Engineer: The target is a RimI-like ribosomal protein S18 acetylase from Roseateles: MQLRPVTAADQAWLRALYASTREQELGLSGWDAAGREAFVEMQFRAQHLAYQARHPAALQHIIECNGQAAGRLWTDDGALSIRLLDISLLPGWQRLGLGTRCLRALLERAGRQRKALRLHVASVNPARRLYERLGLVVTGEQGPYLEMAWQPLPCPDSDPLEICDEQA

The starting design is a 79-residue minibinder: MKSVKERLEEKLDELMEAPEEEQEEIAEEIVEVLKDIKTNEELREAIQVFNDVMDEREPSFNQLMLFIYIKDKTLEAKR

Here is the predicted structure of the unmutated complex.
């Protein structure tokens, strides 16, 4: 797995990636192809306007596996935290553990830099369970979204039982 | 009787002017308006209203996240 910076040449591919992650829902919508395409474009624009306005220094990377573009990682690397804005994989690369490997690499980098990892997730999104398994906890709510964070060290009280298990 | 487009225009104008604590409720009302879309023409009109707001009104981060939320809820309703 490798990360390469997104360029302007990737924009059509990024739109196709966004559409691909909603393919089942769009297929069940009953809308014609033009309506589905316009709907996807509207939501793609909304996401990009939101993140570019609030996180202008954030960087997008293409997730590559075996020389193939498999997805996109979008992060804002701040002084005190890394914010995960979005991680998306093409359907053919899903359920192969690639998303989890990307998230673990982010957590390892955050830990080395002594930074939190932060994200938003819709409260009903199944990805929440993965984030919880990786050690993120809910820290707040904003409308239909949860704020979640991972801290590099240590939980309040620095539980000695946690520390002992990692020395083998 | 107001069209889906006219109702959406009114509700999006309300969303853009509302204080942040009221915006989620207005977003849920917009989902209800979008449930009344029956034709591909109505869908295209609704999409254009959202695009016009994004082009002309400079929505805040929270408002744009609500646009994404509204879309997801609308797709769920069409299943």
């Amino acid at each position: 797995m490798q990360l390469r910076p997104v360029t302007a040449a990737d924009q059509a591919w990024l739109r196709a990636l966004y559409a691909s992650t909603r393919e089942q829902e769009l297929g069940l919508s009953g809308w014609d192809a033009a309506g589905r395409e316009a709907f996807v474009e509207m939501q793609f624009r909304a996401q990009h306007l939101a993140y570019q306005a609030r996180h202008p220094a954030a960087l997008q990377h293409i997730i590559e596996c075996n020389g193939q573009a498999a997805g996109r990682l979008w992060t804002d690397d701040g002084a005190l935290s890394i914010r995960l804005l979005d991680i998306s994989l093409l359907p053919g690369w899903q359920r192969l553990g690639l998303g989890t490997r990307c998230l673990r690499a982010l957590l390892e980098r955050a830990g080395r830099q002594r930074k939190a990892l932060r994200l938003h997730v819709a409260s009903v999104n199944p990805a929440r369970r993965l984030y919880e398994r990786l050690g993120l906890v809910v820290t707040g709510e904003q409308g239909p979204y949860l704020e979640m964070a991972w801290q590099p060290l240590p939980c309040p009280d620095s539980d000695p039982l946690e520390i002992c298990d990692e020395q083998a | 009787m107001k069209s889906v487009k006219e109702r959406l225009e009114e509700k999006l104008d309300e969303l853009m002017e509302a204080p942040e604590e009221e915006q989620e409720e207005i977003a849920e009302e917009i989902v209800e308006v979008l449930k009344d879309i029956k034709t591909n023409e109505e869908l295209r009109e609704a999409i254009q209203v959202f695009n016009d707001v994004m082009d002309e009104r400079e929505p805040s981060f929270n408002q744009l996240m609500l646009f994404i939320y509204i879309k997801d809820k609308t797709l769920e309703a069409k299943r």

Where do they meet?

Analyst: Mainly, binder helices 3 and 4 lie across the target's helical stretch from Gly35 to Arg54. Around it, they reach target Glu25, Leu26, Trp31, Asp32 and Gln142 to Tyr145. Every structure and binding verdict here comes from computation, with nothing measured.

Engineer: Binder Leu43 rests on target Trp31 and Gly35, and binder Phe61 on target Ala50, Tyr51 and Arg54. Does Leu43Val+Phe61Thr push predicted affinity up or down?

Analyst: Far down. Of those target partners, Val43 keeps only Trp31 and Thr61 only Arg54, while hydrogen bonds to target Arg45 and Gln142 disappear. The shorter side chains probably leave gaps, though either could be responsible.

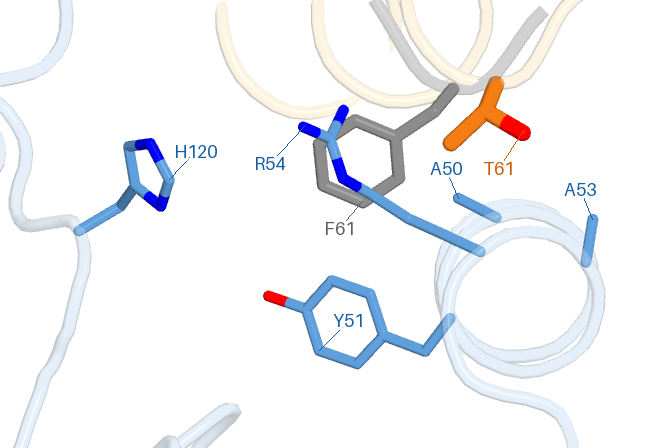
Phe61Thr near target Ala50, Tyr51 and Arg54, with the old side chain gray, the new one orange and target residues blue. In every panel, a dashed line is a polar contact in that particular model; only those that persist from model to model count as bonds in the text.

Engineer: Binder Asp55 forms a salt bridge with target Arg45, and binder Lys78 lies against target Trp31. Is Asp55Gln+Lys78Met worth keeping?

Analyst: No, predicted binding declines. Met78 still meets the tryptophan, but Gln55 only grazes the arginine, which also loses its hydrogen bond from binder Asn51. I suspect the missing negative charge.

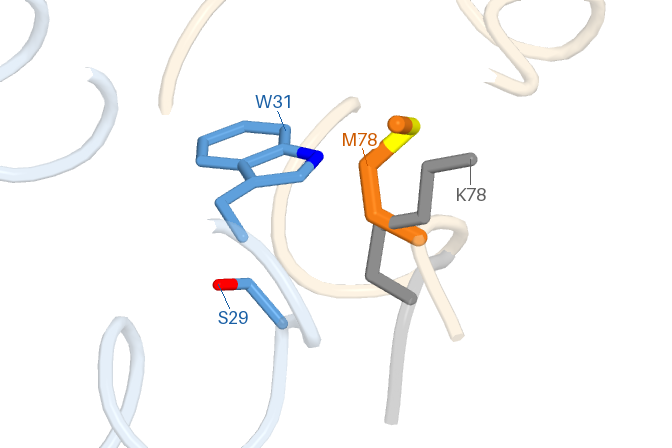
Lys78Met beside target Ser29 and Trp31.

Engineer: Binder Ile68 sits on target Ala46 and Gln47. Is Ile68Ala harmful or helpful to the modelled complex?

Analyst: Harmful. Ala68 just brushes target Gln43 and Tyr145, and binder Met65 loses target Tyr51. A methyl group seems too small to fill this space.

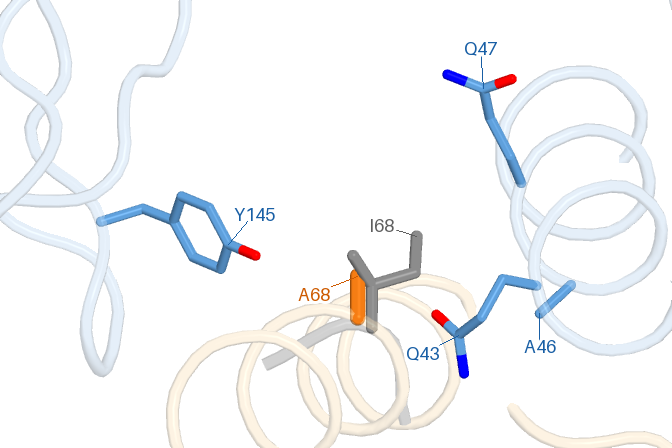
Ile68Ala among target Gln43, Ala46, Gln47 and Tyr145.

Engineer: Binder Met54 covers target Arg45, Ala46 and Leu49, while binder Phe67 skims target Gln43 and Ala46. Which way does Met54Lys+Phe67Leu move computed affinity?

Analyst: Sharply down, with no reliable bound arrangement to inspect. A lysine on a greasy patch beside an arginine is plausibly costly, but Phe67Leu may contribute.

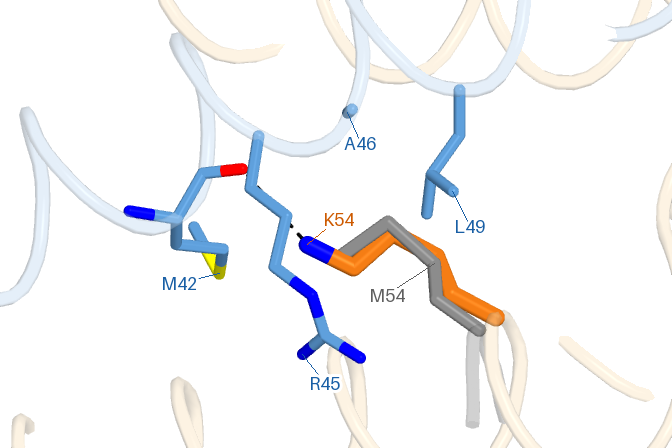
Met54Lys near target Met42, Arg45, Ala46 and Leu49.

Engineer: Binder Glu24 touches target Gly143 and Pro144, and binder Ile68 has target Ala46 and Gln47. Would Glu24Ile+Ile68Phe be worth adopting?

Analyst: Not especially; predicted binding barely changes. Ile24 keeps only the proline, while Phe68 keeps both partners and adds target Gln43. Binder Asn51 and Met54 gain target Met42, but binder Met65 loses target Tyr51, and binder Asp72 nears the like-charged target Glu25. Gains and losses may cancel.

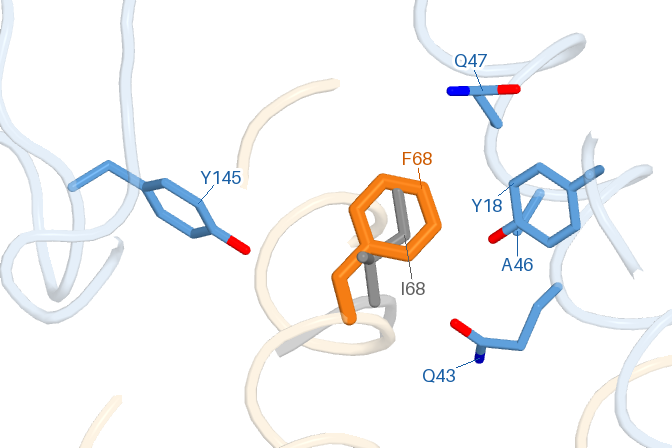
Ile68Phe among target Gln43, Ala46, Gln47 and Tyr145.

Engineer: Binder Asn40 hydrogen-bonds to the backbone of target Asp32, and binder Ile47 nestles against target Ala38, Phe39 and Met42. Does Asn40Leu+Ile47Arg harm or help?

Analyst: It is predicted to do great harm, and the binder finds no convincing placement. Leucine's side chain cannot make that hydrogen bond, and arginine brings charge to a nonpolar patch. Either might explain it.

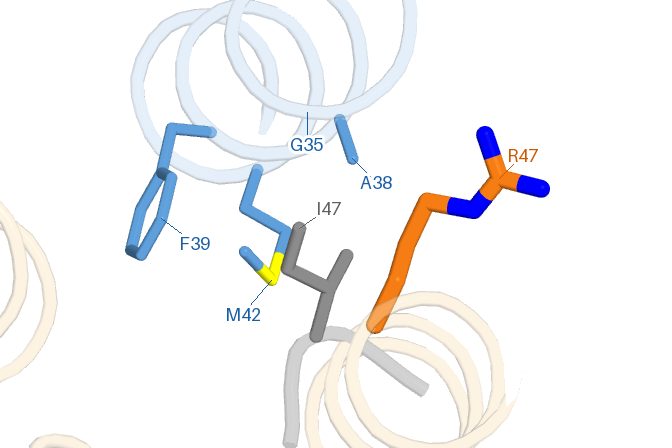
Ile47Arg near target Ala38, Phe39 and Met42.

Engineer: Binder Lys73 has no lasting contact with the target. Does Lys73Ala raise or lower expected affinity?

Analyst: Neither, it seems. Ala73 also stays clear of the target, and binder Asn62 slips off target Gln142 at no evident cost. The starting design remains the baseline.

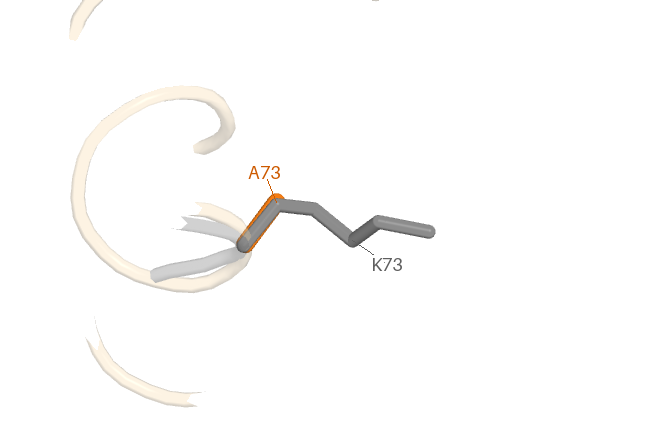
Lys73Ala, with no target residue close enough to draw.

Engineer: Binder Lys71 lies along target Phe39 and Gln43. Is Lys71Phe one to keep?

Analyst: Yes, predicted binding improves, and this mutant becomes the baseline. Phe71 contacts target Phe39 and Met42. Binder Met54 gains target Met42 and binder Lys78 gains target Ser29, though binder Glu20 loses its hydrogen bond to target Gln142. This largely nonpolar spot probably prefers an uncharged residue.

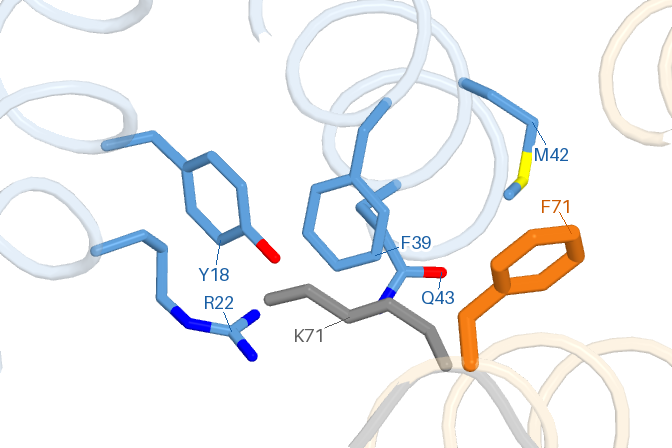
Lys71Phe among target Arg22, Phe39, Met42 and Gln43.

Engineer: With binder Lys78 now against target Ser29, is Lys78Met alone harmful or helpful?

Analyst: Neither; the prediction is roughly neutral. Met78 leans on target Trp31 instead, and binder Leu75 loses target Glu25. That points toward Asp55Gln as the cause of the earlier decline, although the baseline differs.

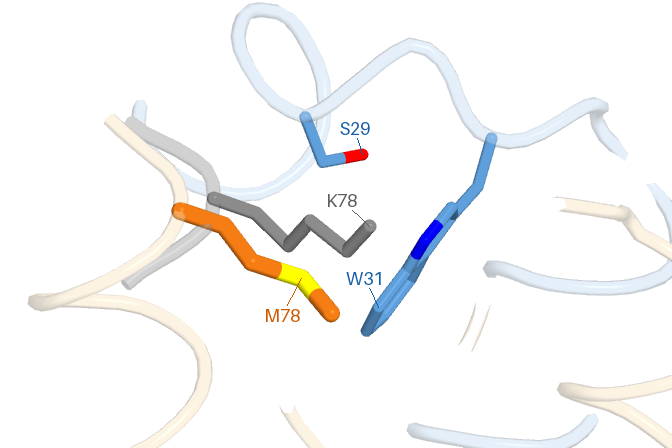
Lys78Met next to target Ser29 and Trp31.

Engineer: Binder Phe61 still sits on target Ala50, Tyr51 and Arg54. I'd welcome your opinion on whether Phe61Tyr pushes affinity up or down.

Analyst: Neither direction, in the model. Tyr61 keeps the same three partners, and binder Leu75 again loses target Glu25. The ring appears to do the work, with little added by the hydroxyl.

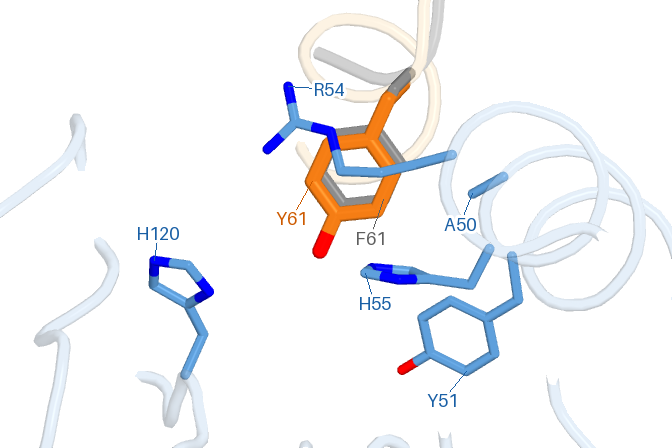
Phe61Tyr near target Ala50, Tyr51, Arg54 and His55.

Engineer: Binder Glu24 now touches only target Gly143, and binder Phe61 has its usual three partners. If Glu24Ala+Phe61Tyr were adopted, would it be worth keeping?

Analyst: Yes, computed binding improves, so both mutations enter the baseline. Ala24 hardly reaches the glycine, Tyr61 retains the ring's contacts, and binder Tyr69 gains target Tyr145. Since Phe61Tyr alone was neutral, Glu24Ala seems to matter, by itself or with the tyrosine. Trimming it may let helix 4 settle against the target.

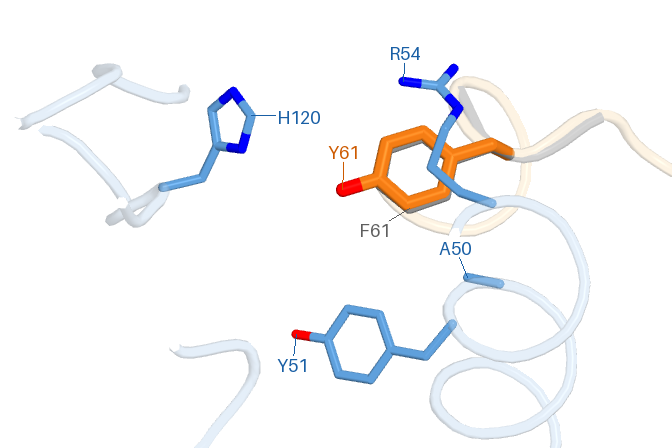
Phe61Tyr beside target Ala50, Tyr51, Arg54 and His120.

Engineer: Binder Asn40 has its hydrogen bond to the backbone of target Asp32. Does Asn40Tyr hurt or help the complex?

Analyst: Neither, by prediction. Tyr40 gives up that bond but lies against target Trp31 and Asp32, which may compensate. The bond looks dispensable, casting more suspicion on Ile47Arg in the earlier pair.

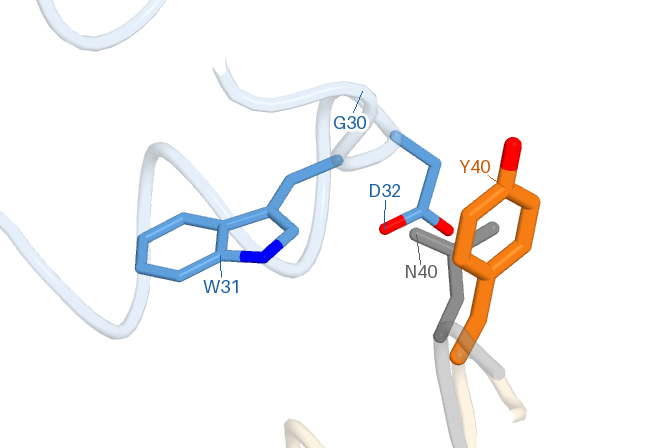
Asn40Tyr near target Gly30, Trp31 and Asp32.

Engineer: Binder Ile47 contacts target Ala38, Phe39 and Met42, and binder Phe50 shares that methionine. Up or down for Ile47Phe+Phe50Met?

Analyst: Expected affinity stays about level. Phe47 keeps all three partners and adds target Trp31, while Met50 holds the methionine. Small contacts shift elsewhere, but the patch apparently accepts different large hydrophobic residues.

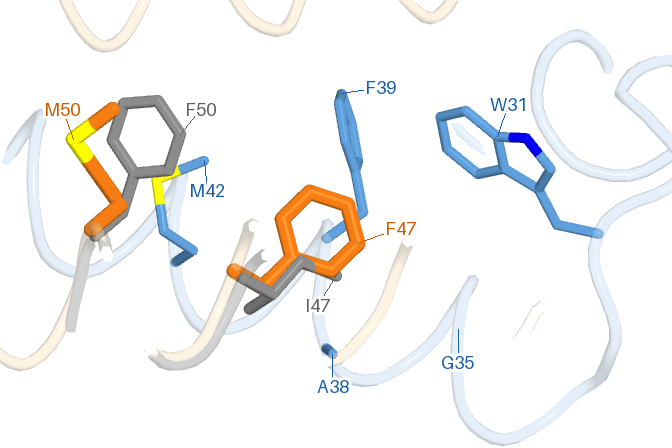
Ile47Phe+Phe50Met near target Trp31, Ala38, Phe39 and Met42.

Engineer: Binder Ile47 has those same three partners in the baseline, and binder Phe67 grazes target Gln43. Should Ile47Ser+Phe67Tyr stay?

Analyst: No, modelled binding declines, despite new hydrogen bonds to target Arg45 and Gln43. Ser47 reaches only target Met42, which binder Met54 loses, and Tyr67 scarcely meets target Ala46. Lost hydrophobic cover is the likeliest cause, though the two mutations aren't separated.

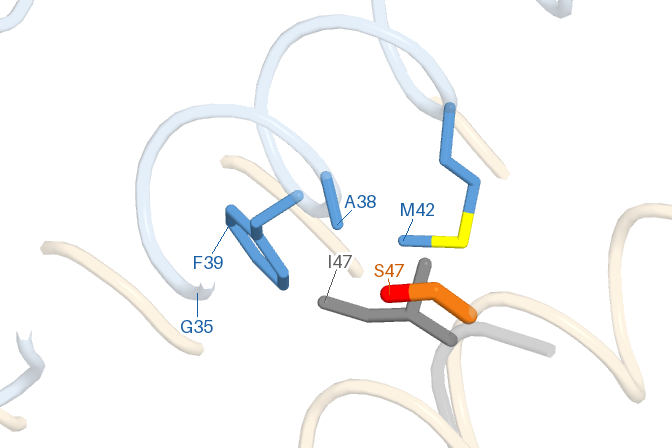
Ile47Ser near target Ala38, Phe39 and Met42.

Engineer: Binder Glu20 only just reaches target Gln142 in this baseline. Is Glu20Asp harmful or helpful?

Analyst: Neither; it is predicted to be about neutral. The shorter Asp20 makes no steady contact, suggesting that this peripheral touch contributes little.

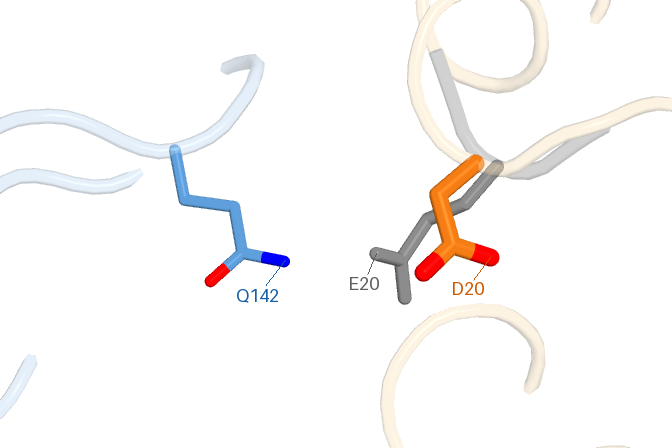
Glu20Asp near target Gln142.

Engineer: Binder Phe71 rests on target Phe39 and Met42. Where does Phe71Ala send predicted affinity?

Analyst: Up, and this mutant becomes the baseline. Ala71 contacts target Phe39 and Gln43. Binder Asp72 gains a hydrogen bond to target Gln43 and binder Leu75 reaches target Arg22, while binder Asn51 loses target Met42. Both replacements improve on lysine, so shedding its charge may be the shared benefit, with alanine also letting the helix sit closer.

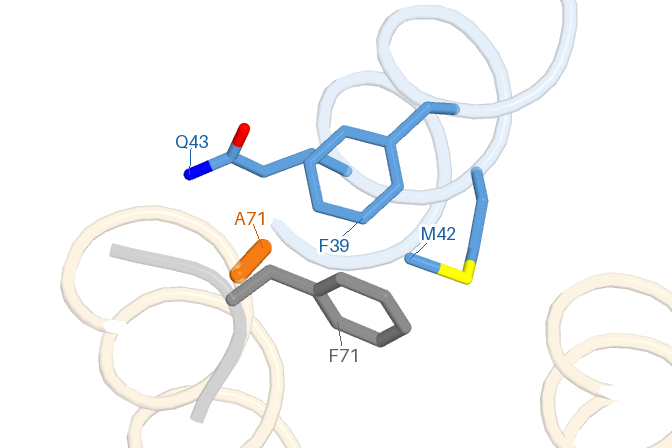
Phe71Ala beside target Phe39, Met42 and Gln43.

Engineer: Which design comes out best overall?

Analyst: That one, which is Glu24Ala+Phe61Tyr+Lys71Ala relative to the start. It is predicted to bind far better, with a confidently modelled interface: MKSVKERLEEKLDELMEAPEEEQAEIAEEIVEVLKDIKTNEELREAIQVFNDVMDEREPSYNQLMLFIYIADKTLEAKR

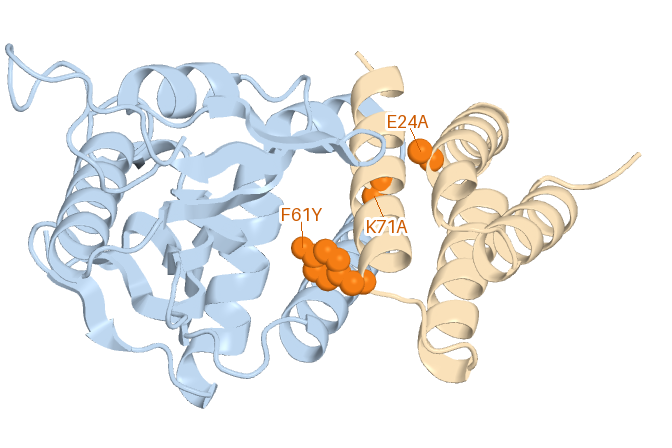
The final complex, with the target pale blue, the binder pale orange and side chains that differ from the start as orange spheres.

Engineer: So what does this target want from a binder?

Analyst: The predictions favor broad hydrophobic cover from two helices. That means a large nonpolar residue at binder position 47 over target Ala38, Phe39 and Met42, another at 68 over target Ala46 and Gln47, and an aromatic ring at 61 by target Tyr51. Binder Leu43 and Met54 look worth preserving, though they change only in pairs. Binder Leu64, Met65, Tyr69 and Leu75 extend the cover but are never varied.

Among polar contacts, they favor keeping binder Asp55 opposite target Arg45, and the final model also pairs binder Asp72 with target Arg22 and Gln43. Alanine is preferred at binder position 71 and, alongside Tyr61, at 24, while binder positions 20, 40, 73 and 78 tolerate the substitutions tried alone. The predictions argue against lysine at 71 and alanine at 68 and, less certainly, against charge at 47 or 54 and small polar residues at 47 or 61.